# Fitting a nanobody to an iron-molybdenum cofactor biosynthesis domain

Oily side chains benefit from burial, while charged groups resist losing water unless they find a partner. This site, on a bacterial dinitrogenase iron-molybdenum cofactor biosynthesis domain-containing protein, posed both problems at once, mixing valine and leucine with arginine and glutamate. Every structure and binding verdict here came from computation rather than experiment.

Target sequence: MSERRVRIVARDLFFRAKLEAIARAAGWTVSPSGPAAIAVVELAGKSSLELVAELAGSGVAVLAFGPHVEGELLRAARLRGAEVVPNSKVEARLKELLSEEQGTGRKL

Starting nanobody: QVQLVESGGGLVQPRGSLRLSCAASGFISRFINMSWYRQAPGKEREMVSTIFVYDGGTNYSDSVKGRFTISRDNAKNTVYLHMNSLKPEDTAVYYCNAKGGSGNPWGQGTQVTVSS

Computed backbone of the complex, before any changes:
Amino acid sequence: MSERRVRIVARDLFFRAKLEAIARAAGWTVSPSGPAAIAVVELAGKSSLELVAELAGSGVAVLAFGPHVEGELLRAARLRGAEVVPNSKVEARLKELLSEEQGTGRKL
Amino acid sequence: QVQLVESGGGLVQPRGSLRLSCAASGFISRFINMSWYRQAPGKEREMVSTIFVYDGGTNYSDSVKGRFTISRDNAKNTVYLHMNSLKPEDTAVYYCNAKGGSGNPWGQGTQVTVSS
Repeated sequence: MSERRVRIVARDLFFRAKLEAIARAAGWTVSPSGPAAIAVVELAGKSSLELVAELAGSGVAVLAFGPHVEGELLRAARLRGAEVVPNSKVEARLKELLSEEQGTGRKL
Repeated sequence: QVQLVESGGGLVQPRGSLRLSCAASGFISRFINMSWYRQAPGKEREMVSTIFVYDGGTNYSDSVKGRFTISRDNAKNTVYLHMNSLKPEDTAVYYCNAKGGSGNPWGQGTQVTVSS
């Protein structure tokens, strides 16, 4: 079941709600913790970078996102093995990552 | 499920060049990254190079930096490994891997042999 499981770690309730809705609409199970094929992580400081390193090091594919102006934070997450996108792109990117899993070829 | 097929391996002289290809049966944009790994006889599989699909960012192991280049062609759903200045130590089976989405596929590998 981890093969269609996405972990979403976001403190901003608006982003979390939107990202969870995207995942569920694509037919994925959402969990705040545990095994996952993809983890989506909001970047908000050292603890988020530590989480990125842990997830990527264990083989989880990590999509990290944060404010466009936080260049050092974004770069640090990339060095730890995450794909990094700005806040404005995270919804579209998650839709793209999950779209092949519908079996019918439809996008959400 | 997306399948990955490697090609381009072969026998080459030291300081020679090879280009490996990894063709995917589906869109590579569904993945976060694609990587080349290699495994020499009696050794553990090791990462060689990774490309992040979204922005094209790359990472290399220290043993191949400056000699190998990873690239992608999104329209062809293919990732390449351009290998230059090959050494006998580069002899291995090279595997393609993709991460992101369900199922993190591996190719079956292509043999690269560097001999004098």

Numbering runs sequentially along each chain, without an antibody scheme. All replacements were in the nanobody, and each mutant was built on and compared with the best so far, the working design.

## 1. F31->Y + G100->L + S102->D

This mutant was a large predicted loss for binding. In CDR1, F31 had hydrogen-bonded through its backbone to target R93. In CDR3, G100 had grazed target I38 and A61, and S102 had rested on target W28. The mutant had no reliable placement, so extra bulk at 100 and a charge beside tryptophan were only suspects.

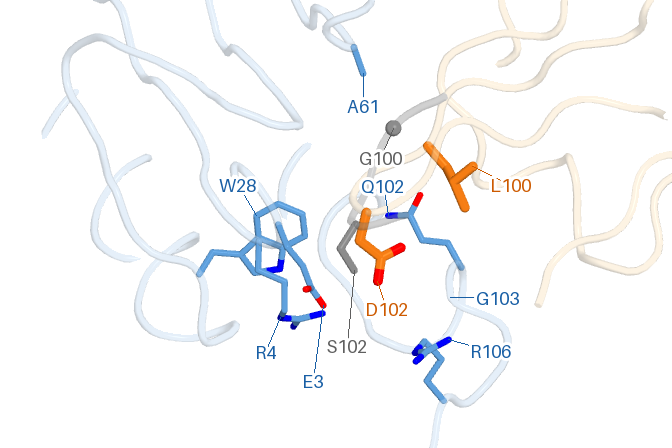
S102->D and G100->L near target W28 and A61, with old side chains gray, new ones orange and target residues blue. Throughout, dashed lines are the polar contacts of just the one model drawn; the text follows the consensus of the predictions, so the two can differ.

## 2. F31->G + S102->H

The pair was predicted to weaken binding sharply, and no dependable complex emerged. Glycine could in principle keep the backbone bond to target R93, but might have loosened CDR1. Histidine also put a ring where a small serine had met target W28.

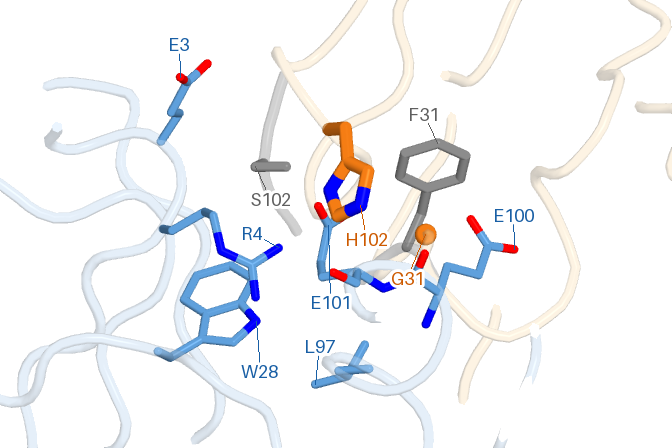
S102->H and F31->G laid onto the earlier pose, with target W28, L97 and E100.

## 3. R30->S + I32->L + Y54->R

Predicted affinity fell steeply for this variant. R30 had been peripheral, but I32 had nestled against target A61, V62, L63, E83 and L97, and Y54 in CDR2 against target E83, V85 and R93. No trustworthy pose remained. Leucine branches differently from isoleucine, and arginine might have repelled target R93.

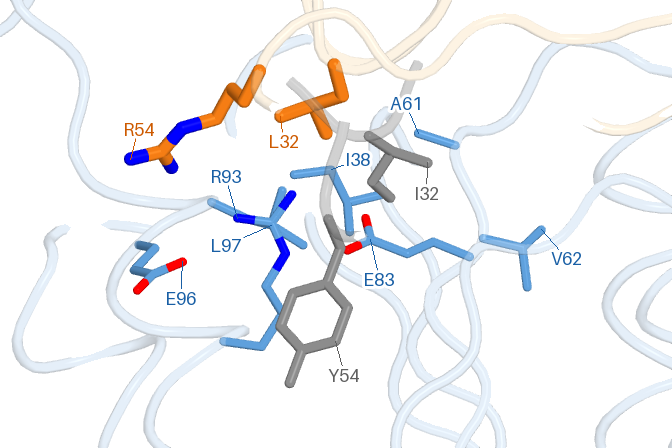
I32->L and Y54->R among target A61, V62, E83, R93 and L97.

## 4. G26->R + R30->F + F52->Y

These replacements greatly reduced modelled affinity for the target and left the binding mode unresolved. G26 had made no lasting contact, and R30 only faint ones. F52 in CDR2 had covered target R78, G81, A82 and E83, where an added hydroxyl might have lacked room or a partner.

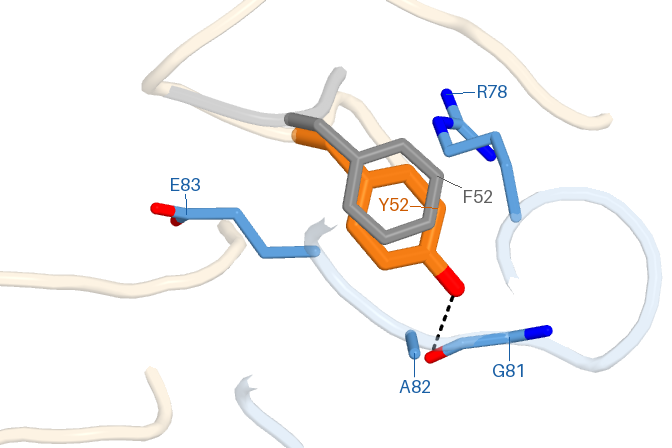
F52->Y beside target R78, G81, A82 and E83.

## 5. I28->T + N33->Q + T58->I

With these replacements, the target was predicted to be held more tightly, and all three entered the working design. Position 28 stayed clear of the target, the longer Q33 just reached target G81, and I58 gave up threonine's glancing contact with target R78.

The clearer changes lay elsewhere. Y54's backbone gained a hydrogen bond to target E83, and N59 gained one to the backbone of target R78, while S29 lost its bond to target E96. That suggested a subtle reseating of the loops, which could not be credited to any one replacement.

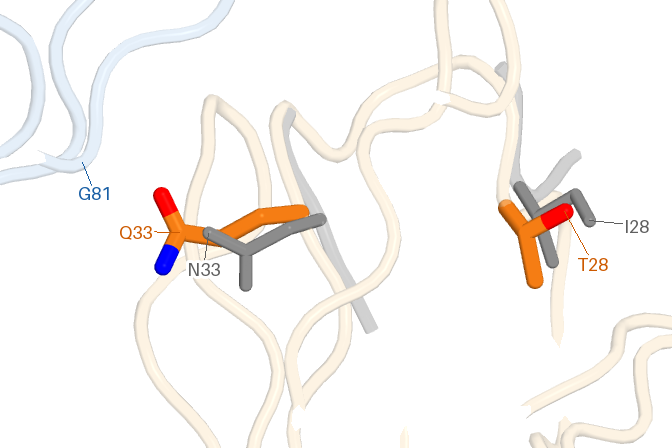
N33->Q and I28->T, shown with target G81.

## 6. F31->I + G57->L

This pair was a heavy loss for predicted binding, with no credible docked structure. F31, whose backbone had bonded to target R93, traded a flat ring for a branched chain. G57 had skimmed target R78, and leucine may have restricted the backbone shapes available to CDR2.

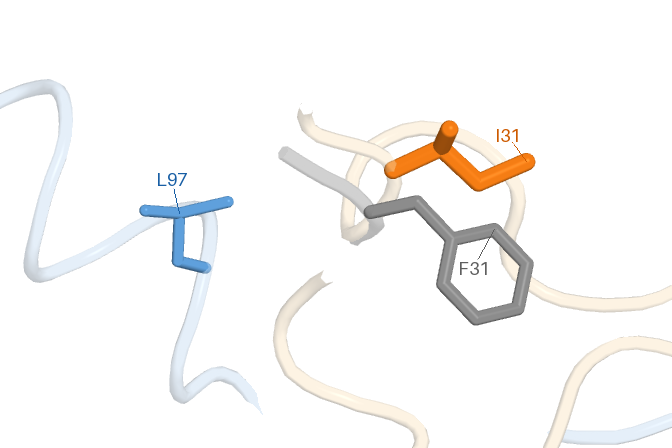
F31->I beside target L97.

## 7. Q33->E + N104->K

The mutant was computed to bind far more weakly and could not be placed with any certainty. Q33 had only brushed target G81, and N104 in CDR3 target G59, so the old contacts explained little. One possibility was repulsion between the new glutamate and target E83.

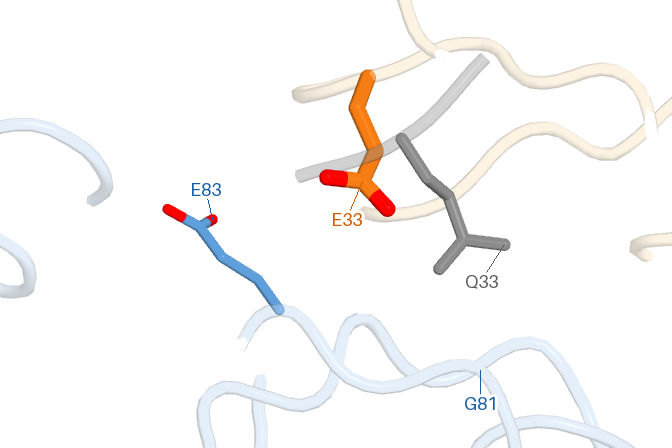
Q33->E near target G81 and E83.

## 8. K99->T + G100->N + G101->W

This CDR3 variant showed a large predicted affinity loss and no settled pose. K99 had lain along target G59 and A61, while the glycines between them had skirted target W28, I38, A61 and L97. Threonine lacked lysine's reach, and the larger glycine replacements may have crowded a close approach.

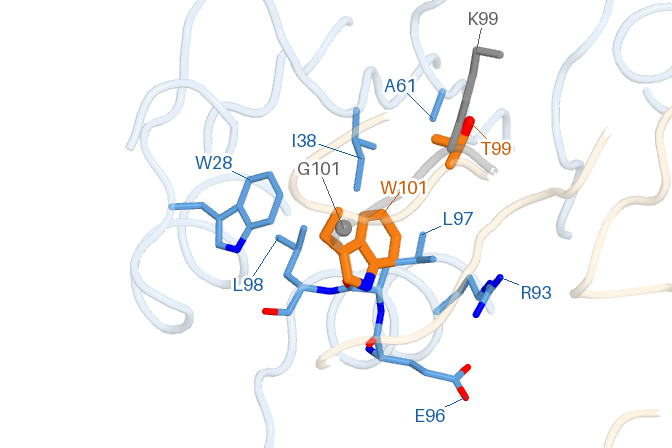
G101->W and K99->T laid onto the earlier pose, with target W28, I38, A61 and L97.

## 9. R30->Y + Y54->G

The two replacements strongly reduced predicted affinity, and the nanobody adopted a different pose. R30 had hydrogen-bonded to the backbone of target S99, whereas Y30 lay against target G103, G105 and R106. G54 merely grazed target R106, having lost tyrosine's contacts with target E83, V85 and R93. Removing that ring plausibly unseated CDR2, though Y30 could also have driven the shift.

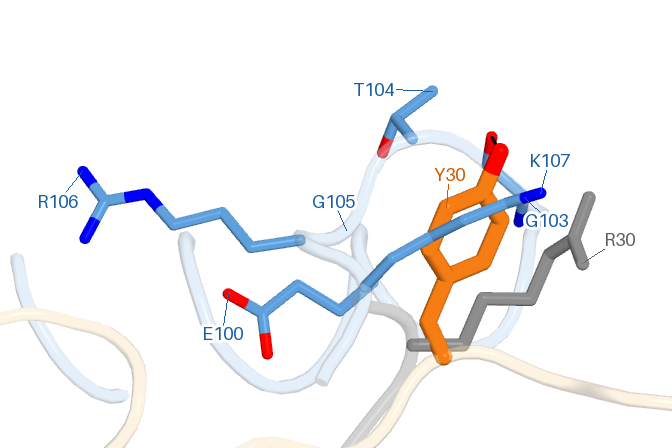
R30->Y with the old binder laid onto the new pose, near target G103, G105 and R106.

## 10. I32->Y + F52->Y + Y54->V

With this trio, the target was expected to be held much more weakly, and no convincing complex formed in the model. All three positions had been well engaged. Tyrosine may have been too large for I32's niche by target A61 and L97, F52 again gained a hydroxyl, and valine could hardly span Y54's patch.

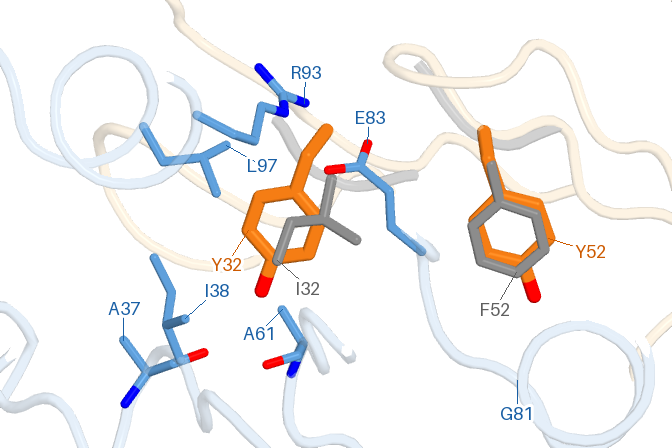
I32->Y and F52->Y laid onto the earlier pose, with target A61, G81, E83 and L97.

## 11. S29->G + R30->G

This pair was a large predicted gain for binding, and both glycines joined the working design. S29's backbone bond to target R93 gave way to light contacts with target L97, S99 and R106. Position 30 exchanged arginine's bond to target S99 for a backbone-to-backbone hydrogen bond with target L97.

Nearby, T28 gained a backbone-to-backbone bond with target E101, and F31 and M34 now pressed against target L108, although I32 slipped off target V62 and L63. Glycine takes little space and permits unusual backbone angles, so the pair probably let CDR1 fit more closely against the target's C-terminal tail. Their separate contributions remained unknown.

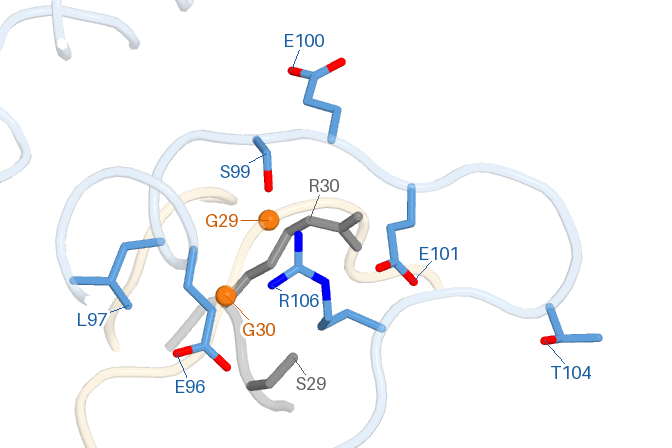
R30->G and S29->G near target L97, S99, E101 and R106.

## 12. Y54->F + G57->L

These replacements were predicted to weaken binding severely, leaving no reliable pose. Y54 had been lying across target E83, V85, K89 and R93. Phenylalanine kept the ring but dropped a hydroxyl suited to those polar neighbours. However, G57->L, near target R78, had also appeared in mutant 6, so the hydroxyl's importance was not established.

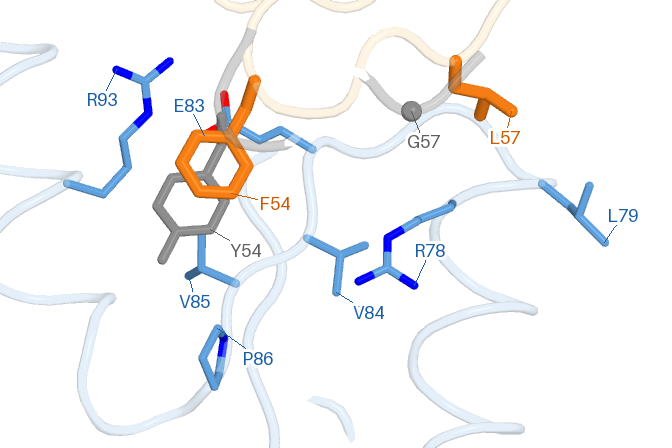
Y54->F and G57->L with target R78, E83, V85 and R93.

## 13. F27->Y + Y54->R + K99->R

Computed affinity dropped sharply, and the complex was poorly defined. F27 had shared a backbone hydrogen bond with target R106, and K99 had stretched over target G59, V60 and A61. Both received similar residues. The more drastic Y54->R put positive charge near target K89 and R93, making it a plausible but unproven cause.

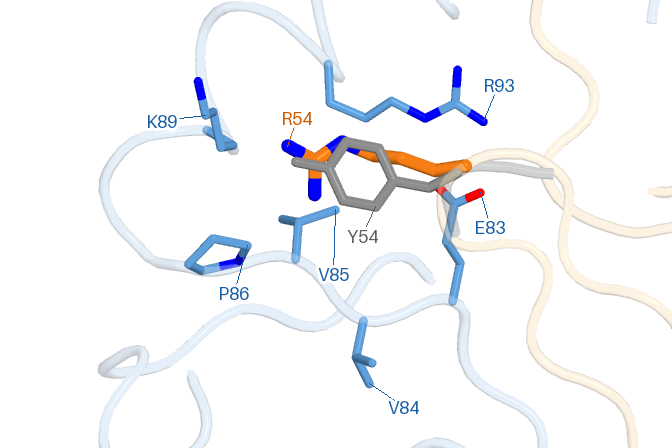
Y54->R laid onto the earlier pose, with target E83, V85, K89 and R93.

## 14. F52->S + Y54->D

This combination greatly reduced predicted affinity and gave no dependable binding mode. It removed the CDR2 rings that had covered target R78, G81 to E83, and V85. Small polar side chains probably could not replace that buried surface, and aspartate might also have repelled target E83.

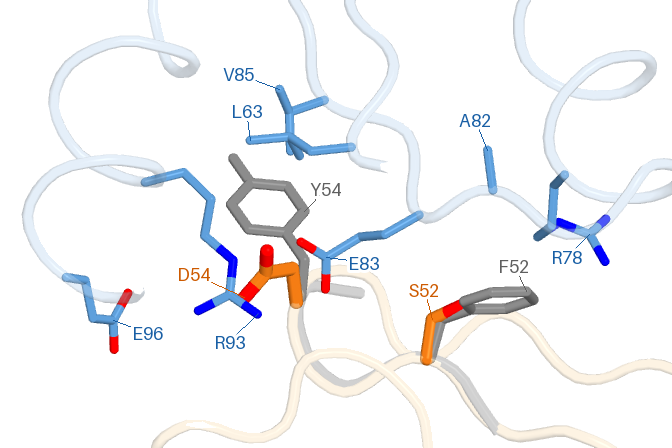
Y54->D and F52->S laid onto the earlier pose, with target R78, E83, V85 and R93.

## 15. G29->L + F31->G

With this pair, the target was predicted to be held far more loosely, in a different pose. L29 kept none of glycine's light contacts. F31 had bonded to target R93 and leaned on target R106, K107 and L108, but G31 only brushed target R106. Losing the ring and filling the space at 29 may both have disrupted the fit to the tail.

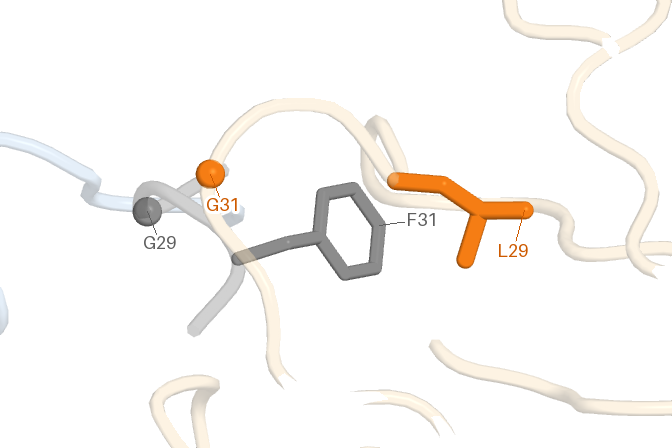
F31->G and G29->L with the old binder laid onto the new pose, and no target residue close enough to draw.

## 16. G29->S + Y54->S

This mutant was a major predicted loss for binding, with no trustworthy placement. Serine returned to position 29, where glycine had skimmed target L97, S99 and R106. At 54, serine retained a hydroxyl but lacked the ring that had spanned target E83, V85, K89 and R93. Either could have mattered.

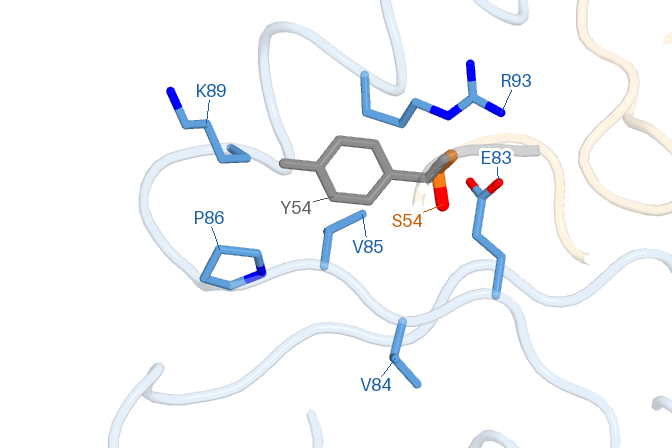
Y54->S laid onto the earlier pose, with target E83, V85, K89 and R93.

## What the predictions favored

The best design was mutant 11, carrying I28->T + S29->G + R30->G + N33->Q + T58->I. Its interface was confidently modelled, and its predicted binding was far better than the starting nanobody's.

Final nanobody: QVQLVESGGGLVQPRGSLRLSCAASGFTGGFIQMSWYRQAPGKEREMVSTIFVYDGGINYSDSVKGRFTISRDNAKNTVYLHMNSLKPEDTAVYYCNAKGGSGNPWGQGTQVTVSS

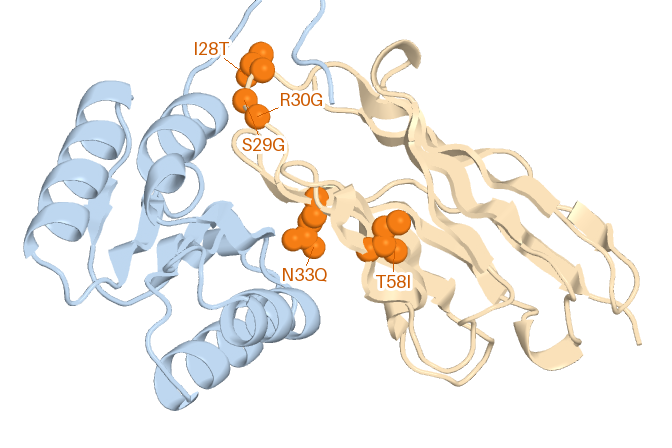
The whole final complex, with the target pale blue, the binder pale orange and side chains that differ from the start as orange spheres.

The predictions favored a compact, flexible CDR1 with glycines at 29 and 30. The backbones of F27, T28, G30 and F31 bonded to target R106, E101, L97 and R93, respectively. Target L108 was surrounded by F31, M34, V53 and the framework residues N74 and N77, with both asparagines bonding to its backbone.

Elsewhere, the preferred arrangement put the branched, hydrophobic I32 against target A61 and L97, and the aromatic F52 and Y54 on either side of target E83. N59 and N104 supplied hydrogen bonds to the backbones of target R78 and G59, while K99 laid its long chain over target G59 to A61.

The predictions argued against replacing F31, I32, F52 or Y54, even conservatively, and against enlarging G29, G57, G100 or G101. Every mutant that did so fared much worse, although each carried several replacements, so these remained cautions about combinations rather than proof for any single position.